Substitutions in a nanobody against a pentapeptide repeat protein

The target is a pentapeptide repeat-containing protein from Enterobacteriaceae.

Target sequence: MLTPQVIREATSFAFNNAILKNEKIIAYNLIGTSIINKCNLNNCLIDTYRDHGSHSRIEVLNGKVVNSLFKIDGDLLLFENFIESSVLNSKGKLHIKNGVLQDSFIRLNSGISLQLDGVESRSIDIDNTGERLSEFSIKGLLVDCVLRGLVTFSGIVNAIIYSSVLRSCFFENTSFESTVINKCNLQRVVFMNCNLKNITFSHCNIVERPLVLEGCDVTGAHFLNIPKGAINFINCYGAEKVHFIK

Starting nanobody: QVQLVESGGGSVQAGGSLRLSCAASGNISSIKIYGWFRQGPGKEREGVASIFPQTGITYYTDSVKGRFTISQDNAKNTIYLQMNSLKPEDTAMYFCAGATRYTRGALSAKDYDYWGRGTQVTVSS

Predicted complex (target, then binder):
Amino acid sequence: MLTPQVIREATSFAFNNAILKNEKIIAYNLIGTSIINKCNLNNCLIDTYRDHGSHSRIEVLNGKVVNSLFKIDGDLLLFENFIESSVLNSKGKLHIKNGVLQDSFIRLNSGISLQLDGVESRSIDIDNTGERLSEFSIKGLLVDCVLRGLVTFSGIVNAIIYSSVLRSCFFENTSFESTVINKCNLQRVVFMNCNLKNITFSHCNIVERPLVLEGCDVTGAHFLNIPKGAINFINCYGAEKVHFIK
Amino acid sequence: QVQLVESGGGSVQAGGSLRLSCAASGNISSIKIYGWFRQGPGKEREGVASIFPQTGITYYTDSVKGRFTISQDNAKNTIYLQMNSLKPEDTAMYFCAGATRYTRGALSAKDYDYWGRGTQVTVSS
């Protein structure tokens, strides 16, 4: 039986060079930054609550996170970690930088920002059931991922998205310049007012309805093994010069 | 150790509804994902729906989307499968299962550690 560590009225907490196994950390009304540095987490719960507009940040740095659940009522930043078989849920900014993220879940049911920056992402399920993201960035590689319900207002994607699924996504005012979308399943995906210069769509299965590109710059875009009828161009710059290659 | 006991199976005509229950007991805090699986005559066991009890994340196989709903009552440690608009091809033995690790294989039987004995659902045309 696990005994929770309950933290009340503290401004922050810190763990350094620790092994945390089967730990439940429940923290209330944190203010400022709490740090989990060079730690090895296995089967842990980190659960934070806030009241009266307090704002907190959890930073997880240079560690290993396995079979753990983060339910963060604030910002969650994970830098330089190996993350496997875990669930990451933040009501604020979720930023993952470098390291490895595999066989895991990202849930954005009240979050306002998602940034995946240089992290090797394999077999990740990202589901946005909340509101429009005001900050959105993906840089690097996504393999065997599922991206559901992403609604963006701005952002930058410069990535290789391989063997993945995009479902019910609406990208507005977001750059996908030089992004490669290869062997993906695209269902109900819309790009509105996006920078799609030099984007590549290759060997994608576009189902249910056409892929909508409205008000986009598609200069230098390539469509390899994609039927022309699968793409709906509406008021796009550069559309008459795009490349459809078999 | 975890015990899973299914109930609510039975016979119903096509278009009808049934609600399955799965009562969980024992070291249930170790369960990260509950799943409903089914196995029809001469077929392999297939995932139907799953739920993550601590987050509410759910998954459904395509053939049941819009017709089946998985839910939970944490106070009773019980997982439900509401099955509406039933079809003869839904006829199967239905199993409740529990997994001790978070995994993308939430509808993959190989990722589940605990299994109930099953309850029969028969849908006549």
């Amino acid at each position: 039986m696990l005994t929770p560590q309950v933290i009340r009225e503290a401004t922050s907490f810190a763990f350094n060079n620790a092994i945390l196994k089967n730990e439940k950390i429940i923290a209330y009304n944190l203010i400022g930054t709490s740090i989990i540095n060079k730690c090895n987490l296995n089967n842990c719960l980190i659960d934070t609550y806030r009241d009266h507009g307090s704002h907190s940040r959890i930073e997880v740095l240079n560690g290993k996170v396995v079979n753990s659940l983060f339910k963060i009522d604030g910002d969650l930043l994970l830098f330089e970690n190996f993350i496997e078989s875990s669930v990451l849920n933040s009501k604020g900014k979720l930023h993952i930088k470098n390291g490895v993220l595999q066989d895991s879940f990202i849930r954005l049911n009240s979050g306002i920002s998602l940034q995946l920056d240089g992290v090797e992402s394999r077999s990740i399920d990202i589901d946005n059931t909340g509101e429009r993201l005001s900050e959105f960035s993906i840089k690097g590689l996504l393999v065997d991922c599922v991206l559901r319900g992403l609604v963006t207002f701005s952002g930058i994607v410069n990535a290789i998205i391989y063997s993945s699924v995009l479902r019910s996504c609406f990208f507005e005012n977001t750059s996908f310049e030089s992004t490669v979308i290869n062997k993906c399943n695209l269902q109900r995906v819309v790009f509105m007012n996006c920078n799609l210069k030099n984007i590549t769509f290759s060997h994608c299965n576009i189902v249910e309805r056409p892929l909508v590109l409205e008000g986009c710059d598609v200069t230098g875009a390539h469509f390899l093994n994609i039927p022309k009828g699968a793409i709906n161009f509406i008021n796009c710059y550069g559309a008459e010069k795009v490349h459809f290659i078999k | 150790q975890v015990q899973l006991v299914e109930s609510g199976g039975g016979s119903v005509q096509a278009g009808g509804s049934l609600r399955l229950s799965c009562a969980a007991s024992g070291n249930i805090s170790s369960i990260k994902i509950y799943g409903w699986f089914r196995q029809g005559p001469g077929k392999e066991r297939e995932g139907v729906a799953s739920i993550f009890p601590q987050t509410g994340i759910t998954y459904y196989t395509d053939s049941v989307k819009g017709r089946f709903t998985i839910s939970q009552d944490n106070a009773k440690n019980t997982i439900y499968l509401q099955m509406n608009s039933l079809k003869p091809e839904d006829t199967a033995m239905y199993f409740c299962a529990g997994a001790t690790r978070y995994t993308r294989g939430a509808l993959s039987a190989k990722d589940y550690d605990y299994w109930g004995r099953g309850t029969q659902v028969t849908v006549s045309s």

All structures and binding changes described here are computed predictions, not measurements.

The first candidate is I57W/T58W/R104W. Binder Ile57 rests on target Arg107, binder Thr58 has no steady partner, and binder Arg104 hydrogen-bonds to the backbone of target Ser123 and Asp144. The candidate is predicted to bind more weakly than the start. Binder Trp57 covers more surface, but Trp104 loses the arginine's hydrogen bonds, which added bulk may not repay.

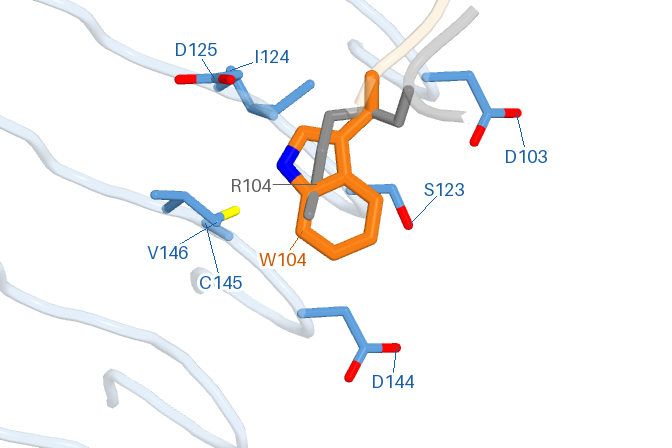
R104W, with the old side chain gray, the new one orange, and target residues including Asp103, Ser123 and Asp144 blue. Dashes in these pictures mark polar contacts in a single prediction; only those that persist from model to model count as bonds in the text.

I57Y/D111K changes the binder isoleucine against target Arg107 and an aspartate with no lasting contact. The pair is predicted to be helpful and becomes the running best. Binder Tyr57 still lies on that arginine, while Lys111 finds no partner. An aromatic ring may suit arginine's flat charged group, though the contacts do not clearly explain the gain.

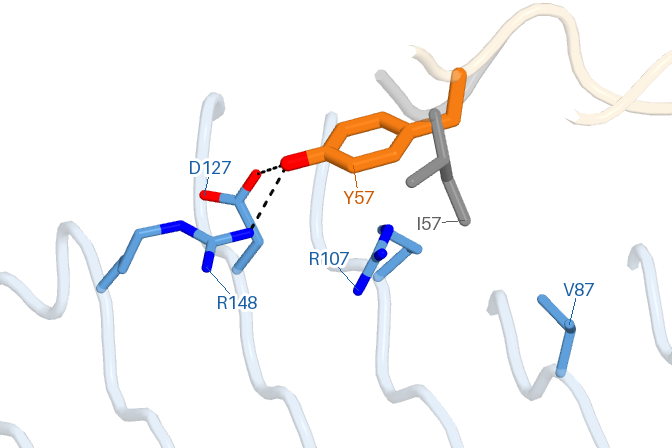
I57Y near target Val87 and Arg107.

Q54E/R104S replaces binder Gln54, which touches target Leu69, and binder Arg104, now salt-bridged to target Asp144. This is a better predicted binder, and both substitutions are carried forward. Binder Glu54 additionally reaches target Leu45. Binder Ser104 pairs backbone to backbone with target Asp103 and hydrogen-bonds to the backbone of target Ser123. New packing on target Val87 and Phe105 suggests that the shorter side chain lets the nanobody settle closer.

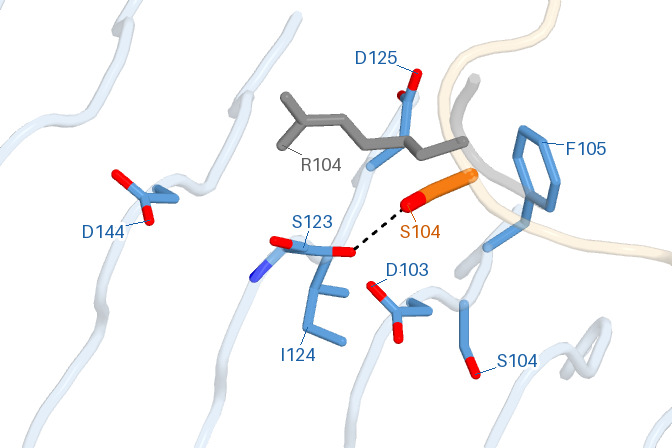
R104S beside target Asp103, Phe105 and Ser123.

In A106P/A109P, prolines replace binder Ala106, which lies against target Phe105, and binder Ala109, which has no steady contact. The change is predicted to weaken binding. Binder Pro106 keeps the packing, but the binder's Thr103 and Ser104 each lose a hydrogen bond. Proline restricts the backbone and may distort this loop, CDR3.

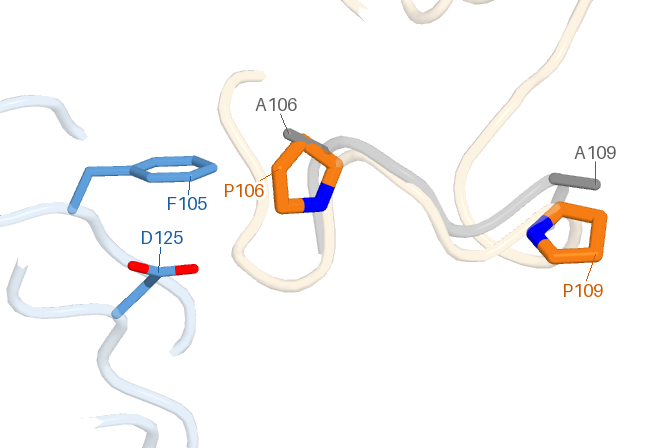
A106P/A109P with target Phe105 and Asp125.

T58Q/Y102L/S104R alters binder Thr58, which grazes target Arg107, binder Tyr102, which spreads over target Asn67 to Leu69, Ser86 and Val87, and the serine bonded to target Asp103. It is predicted to bind worse than the running best. The restored arginine forms salt bridges with target Asp125 and Asp144, but the leucine misses target Ser86, and binder Thr100 and Thr103 lose hydrogen bonds. Added charge pairs apparently cannot offset a poorer loop fit.

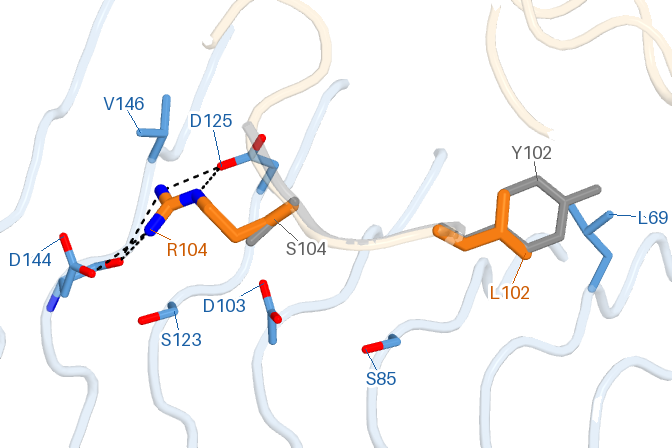
Y102L/S104R with target Leu69, Asp125 and Asp144.

Next comes Y57F/Y59R/S104P. Binder Tyr57 hydrogen-bonds to target Asn89, binder Tyr59 lies across target Phe105, Arg107, Asp127 and Arg148, and binder Ser104 bonds to the target backbone. The combination is predicted to be harmful. Phenylalanine lacks the hydroxyl and proline has neither hydroxyl nor backbone NH, so those bonds disappear. Binder Arg59 pairs with target Asp125 and Asp127 but is probably repelled by the neighboring target arginines.

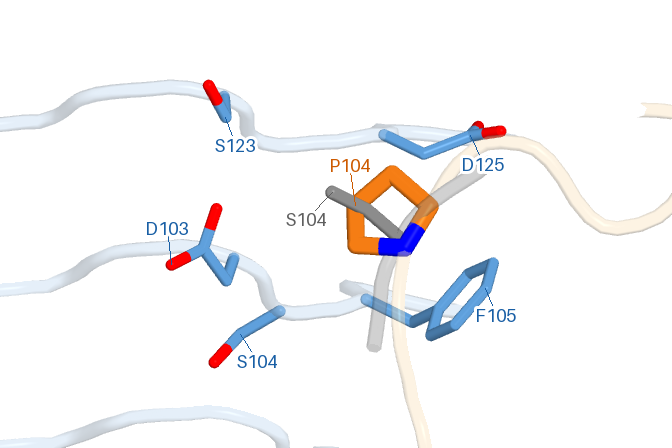
S104P beside target Asp103, Phe105 and Ser123.

K32Y/Y57R/T100R replaces binder residues that hydrogen-bond to target Asn43, Asn89 and Asn67, respectively. It is a far poorer predicted binder. No reliable placement on the target emerges, so contacts cannot show which substitution is responsible.

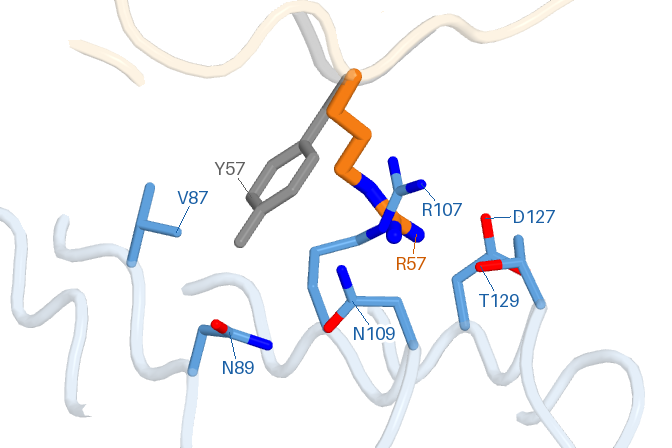
Y57R laid onto the earlier design's pose, near target Asn89 and Arg107.

S29D/T103G changes binder Ser29, which has no regular partner, and binder Thr103, which hydrogen-bonds to target Ser85. Binding is predicted to weaken. The glycine only brushes the surface, and binder Ile33 and Tyr59 come off target Phe105. Losing the threonine's bond and loosening the loop is a plausible cause.

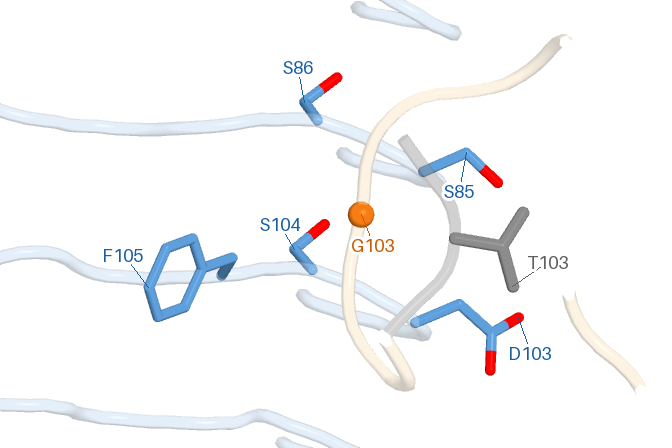
T103G near target Ser85, Asp103 and Phe105.

K32G/Y102M removes the binder lysine bonded to target Asn43 and the tyrosine covering target Leu69 and Val87. This candidate is predicted to bind much more weakly. Its pose is too uncertain to read, though the loss of both a polar anchor and a broad ring could account for the result.

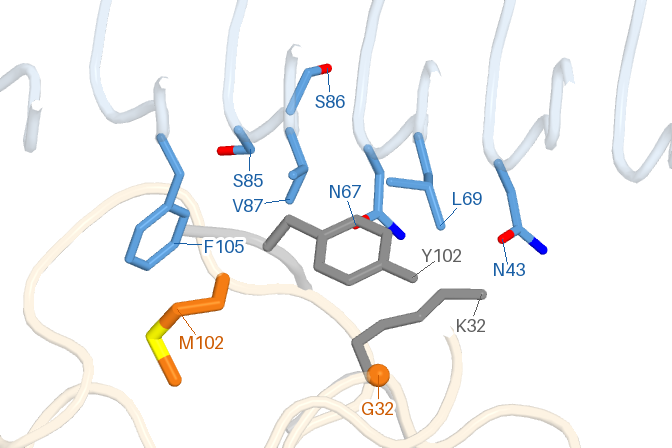
K32G/Y102M laid onto the earlier design's pose, with target Asn43, Leu69 and Val87.

In E54H/R101K/S104Q, the outgoing glutamate touches target Leu45 and Leu69, the arginine engages target Asn67, Glu84 and Ser85, and the serine pairs with the backbone of target Asp103. The set is predicted to be very harmful. Binder His54 hardly reaches target Leu69, binder Lys101 keeps only target Asn67, and binder Gln104 gives up the backbone-to-backbone bond. Any of these losses could contribute.

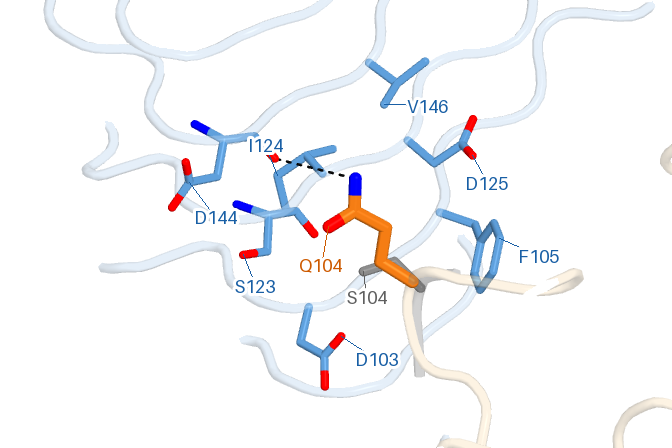
S104Q among target Asp103, Asp125 and Asp144.

I28T/Y34V/R101K again replaces the arginine salt-bridged to target Glu84, along with two binder CDR1 residues that lack steady contacts. It is predicted to bind more tightly and becomes the running best. Binder Lys101 touches only target Asn67, while binder Tyr102 gains a backbone-to-backbone bond with target Ser86. The salt bridge thus looks dispensable, which points to E54H or S104Q in the previous candidate. The CDR1 substitutions may act indirectly through loop shape.

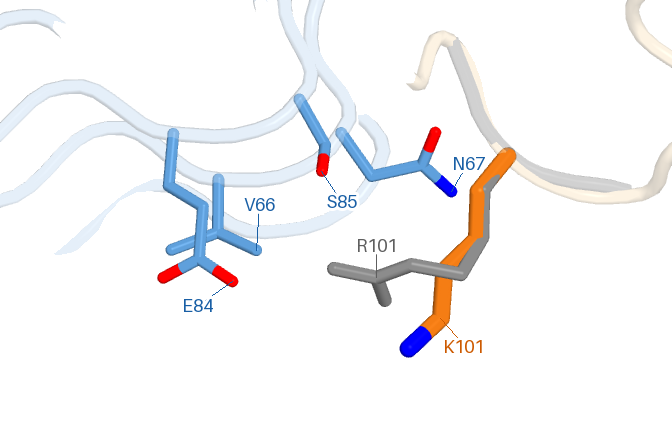
R101K beside target Asn67, Glu84 and Ser85.

E54Q/Y59D changes binder Glu54, on target Leu69, and binder Tyr59, now spanning target Phe105, Asp125, Asp127 and Arg148. It is predicted to bind far worse. Binder Asp59 forms a salt bridge with target Arg148 but sits near the like charge of target Asp125 and loses the ring's packing. This patch of mixed charges seems to prefer a broad neutral side chain.

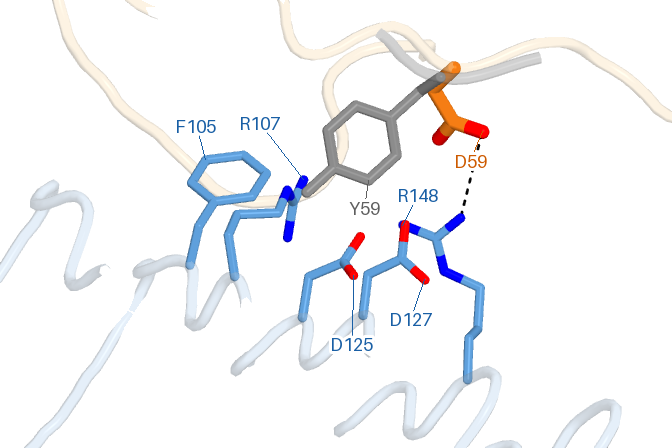
Y59D among target Phe105, Asp125 and Arg148.

T55V/Y57L/K101H involves binder Thr55 on target Leu69, binder Tyr57 on target Val87, Asn89 and Arg107, and binder Lys101 on target Asn67. The result is a much poorer predicted binder. The valine gains contacts and the histidine keeps the lysine's, but the leucine loses target Val87 and Asn89. Binder Ile33 and Phe52 also lose packing, so the tyrosine may help seat the wider interface.

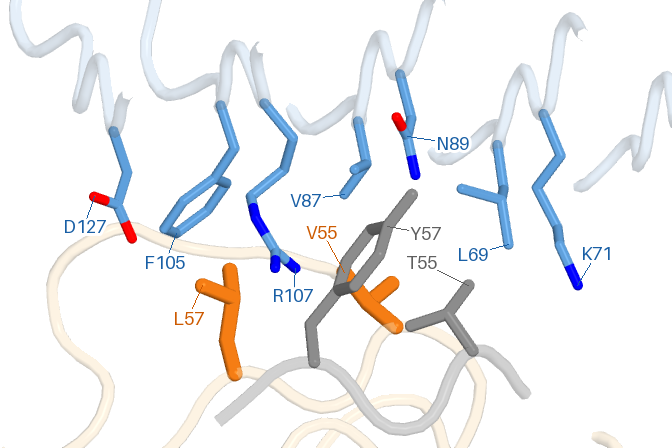
T55V/Y57L with target Leu69, Val87, Asn89 and Arg107.

Y59K/T103D/S104T replaces the binder tyrosine reaching from target Phe105 to Arg148, the threonine bonded to target Ser85, and the serine bonded to target Asp103 and Ser123. It is predicted to weaken binding greatly, and the pose shifts. Binder Lys59 finds no stable partner, and binder Thr104 loses the serine's bonds. The new aspartate lies near the target's own Asp103, where repulsion is likely.

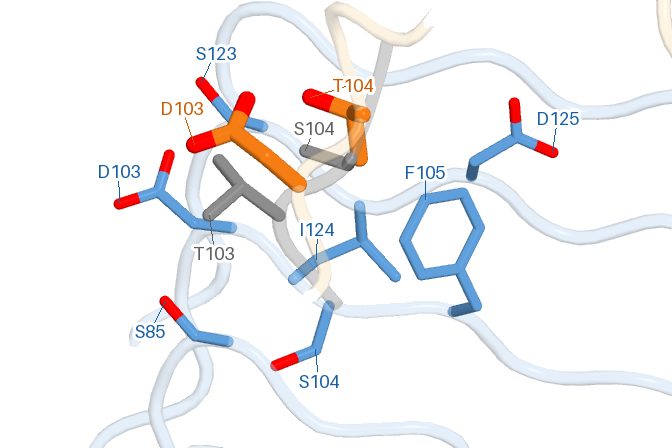
T103D/S104T near target Ser85, Asp103 and Ser123.

Y57E/T103Y exchanges the binder side chains that hydrogen-bond to target Asn89 and Ser85. The pair is predicted to be strongly harmful. Binder Glu57 makes a salt bridge with target Arg107 but leaves target Val87 and Asn89, and binder Tyr103 only skims the surface. Complementary charge again seems a poor trade for fit.

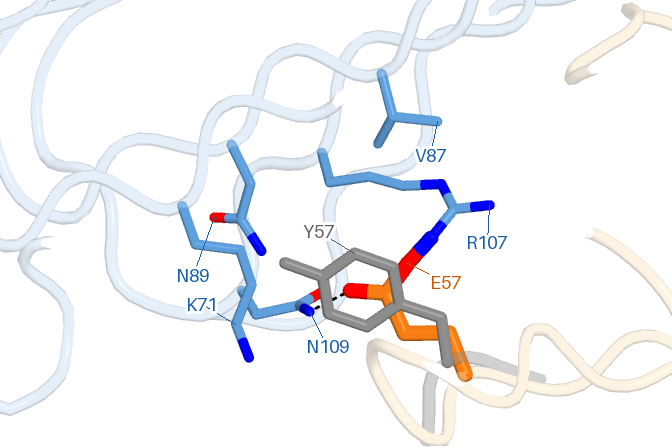
Y57E beside target Val87, Asn89 and Arg107.

T103L/S104G removes the hydroxyls of binder Thr103 and Ser104, which bond to target Ser85 and Ser123. The candidate is predicted to bind far more weakly. The leucine rests on target Asp103 and the glycine keeps the backbone pairing with it, but both side-chain bonds vanish. The backbone bond alone appears insufficient to hold this segment.

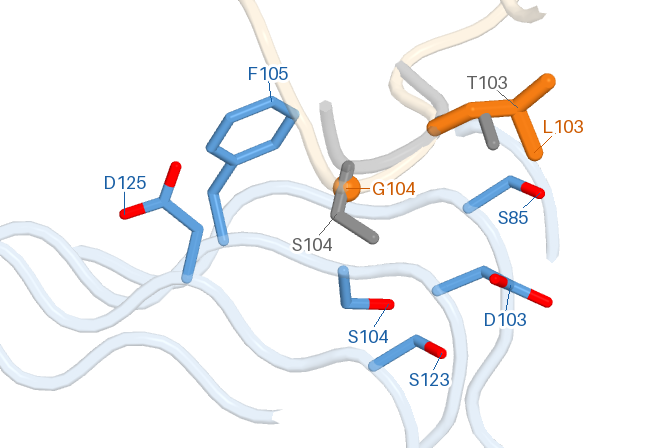
T103L/S104G with target Ser85, Asp103 and Ser123.

F52M/Y57F/Y59T alters the binder's CDR2 aromatics: Phe52 on target Val87 and Phe105, the tyrosine bonded to target Asn89, and the tyrosine over the mixed-charge patch. It is predicted to bind much worse. Binder Met52 and Phe57 retain their packing, but the bond to target Asn89 is gone and binder Thr59 scarcely reaches the target. These losses probably matter, as may the accompanying loss of the bond to target Ser85.

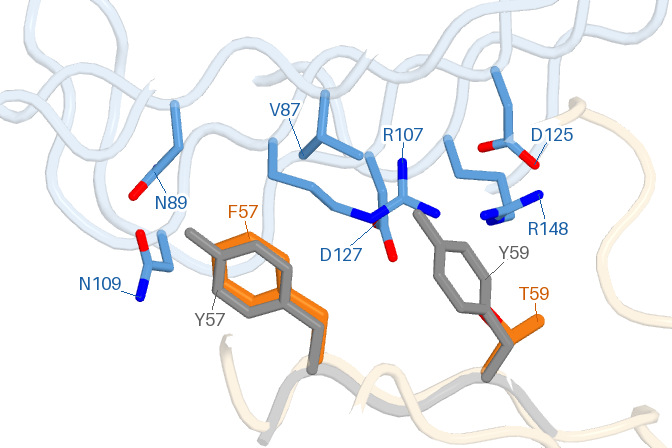
Y57F/Y59T with target Asn89, Arg107, Asp125 and Arg148.

The best design overall carries I28T/Y34V/Q54E/I57Y/R101K/R104S/D111K and is predicted to bind far better than the start.

Final sequence: QVQLVESGGGSVQAGGSLRLSCAASGNTSSIKIVGWFRQGPGKEREGVASIFPETGYTYYTDSVKGRFTISQDNAKNTIYLQMNSLKPEDTAMYFCAGATKYTSGALSAKKYDYWGRGTQVTVSS

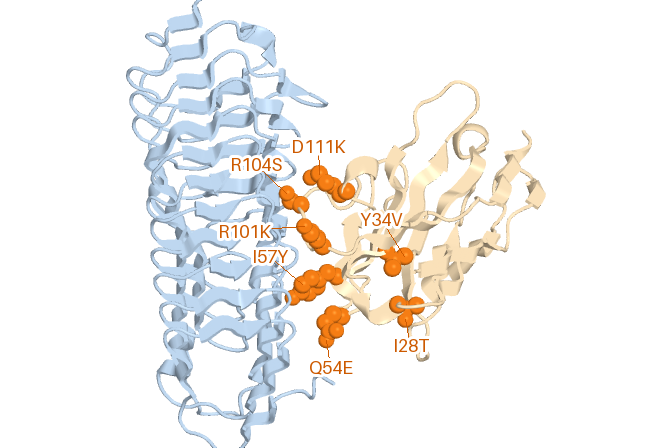
The final complex, with the target pale blue, the binder pale orange, and side chains that differ from the start as orange spheres.

Because substitutions always come in groups, preferences at single positions are inferences. The predictions favor aromatic binder residues across the target's strands: Phe52 on target Val87 and Phe105, a tyrosine at 57 lying on target Arg107 and bonding to target Asn89, a tyrosine at 59 over target Asp125, Asp127 and Arg148, and a tyrosine at 102 on target Leu69 and Val87. They also favor the small hydroxyl side chains of binder Thr103 and Ser104, bonded to target Ser85 and Ser123. Binder Lys32 and Glu54 are worth retaining, while position 101 accepts lysine in place of arginine.

The predictions disfavor trading the interface tyrosines for charged or aliphatic residues, even where a salt bridge forms. They also argue against prolines in CDR3, and against glycine, bulky side chains or an acid facing target Asp103 at binder positions 103 and 104.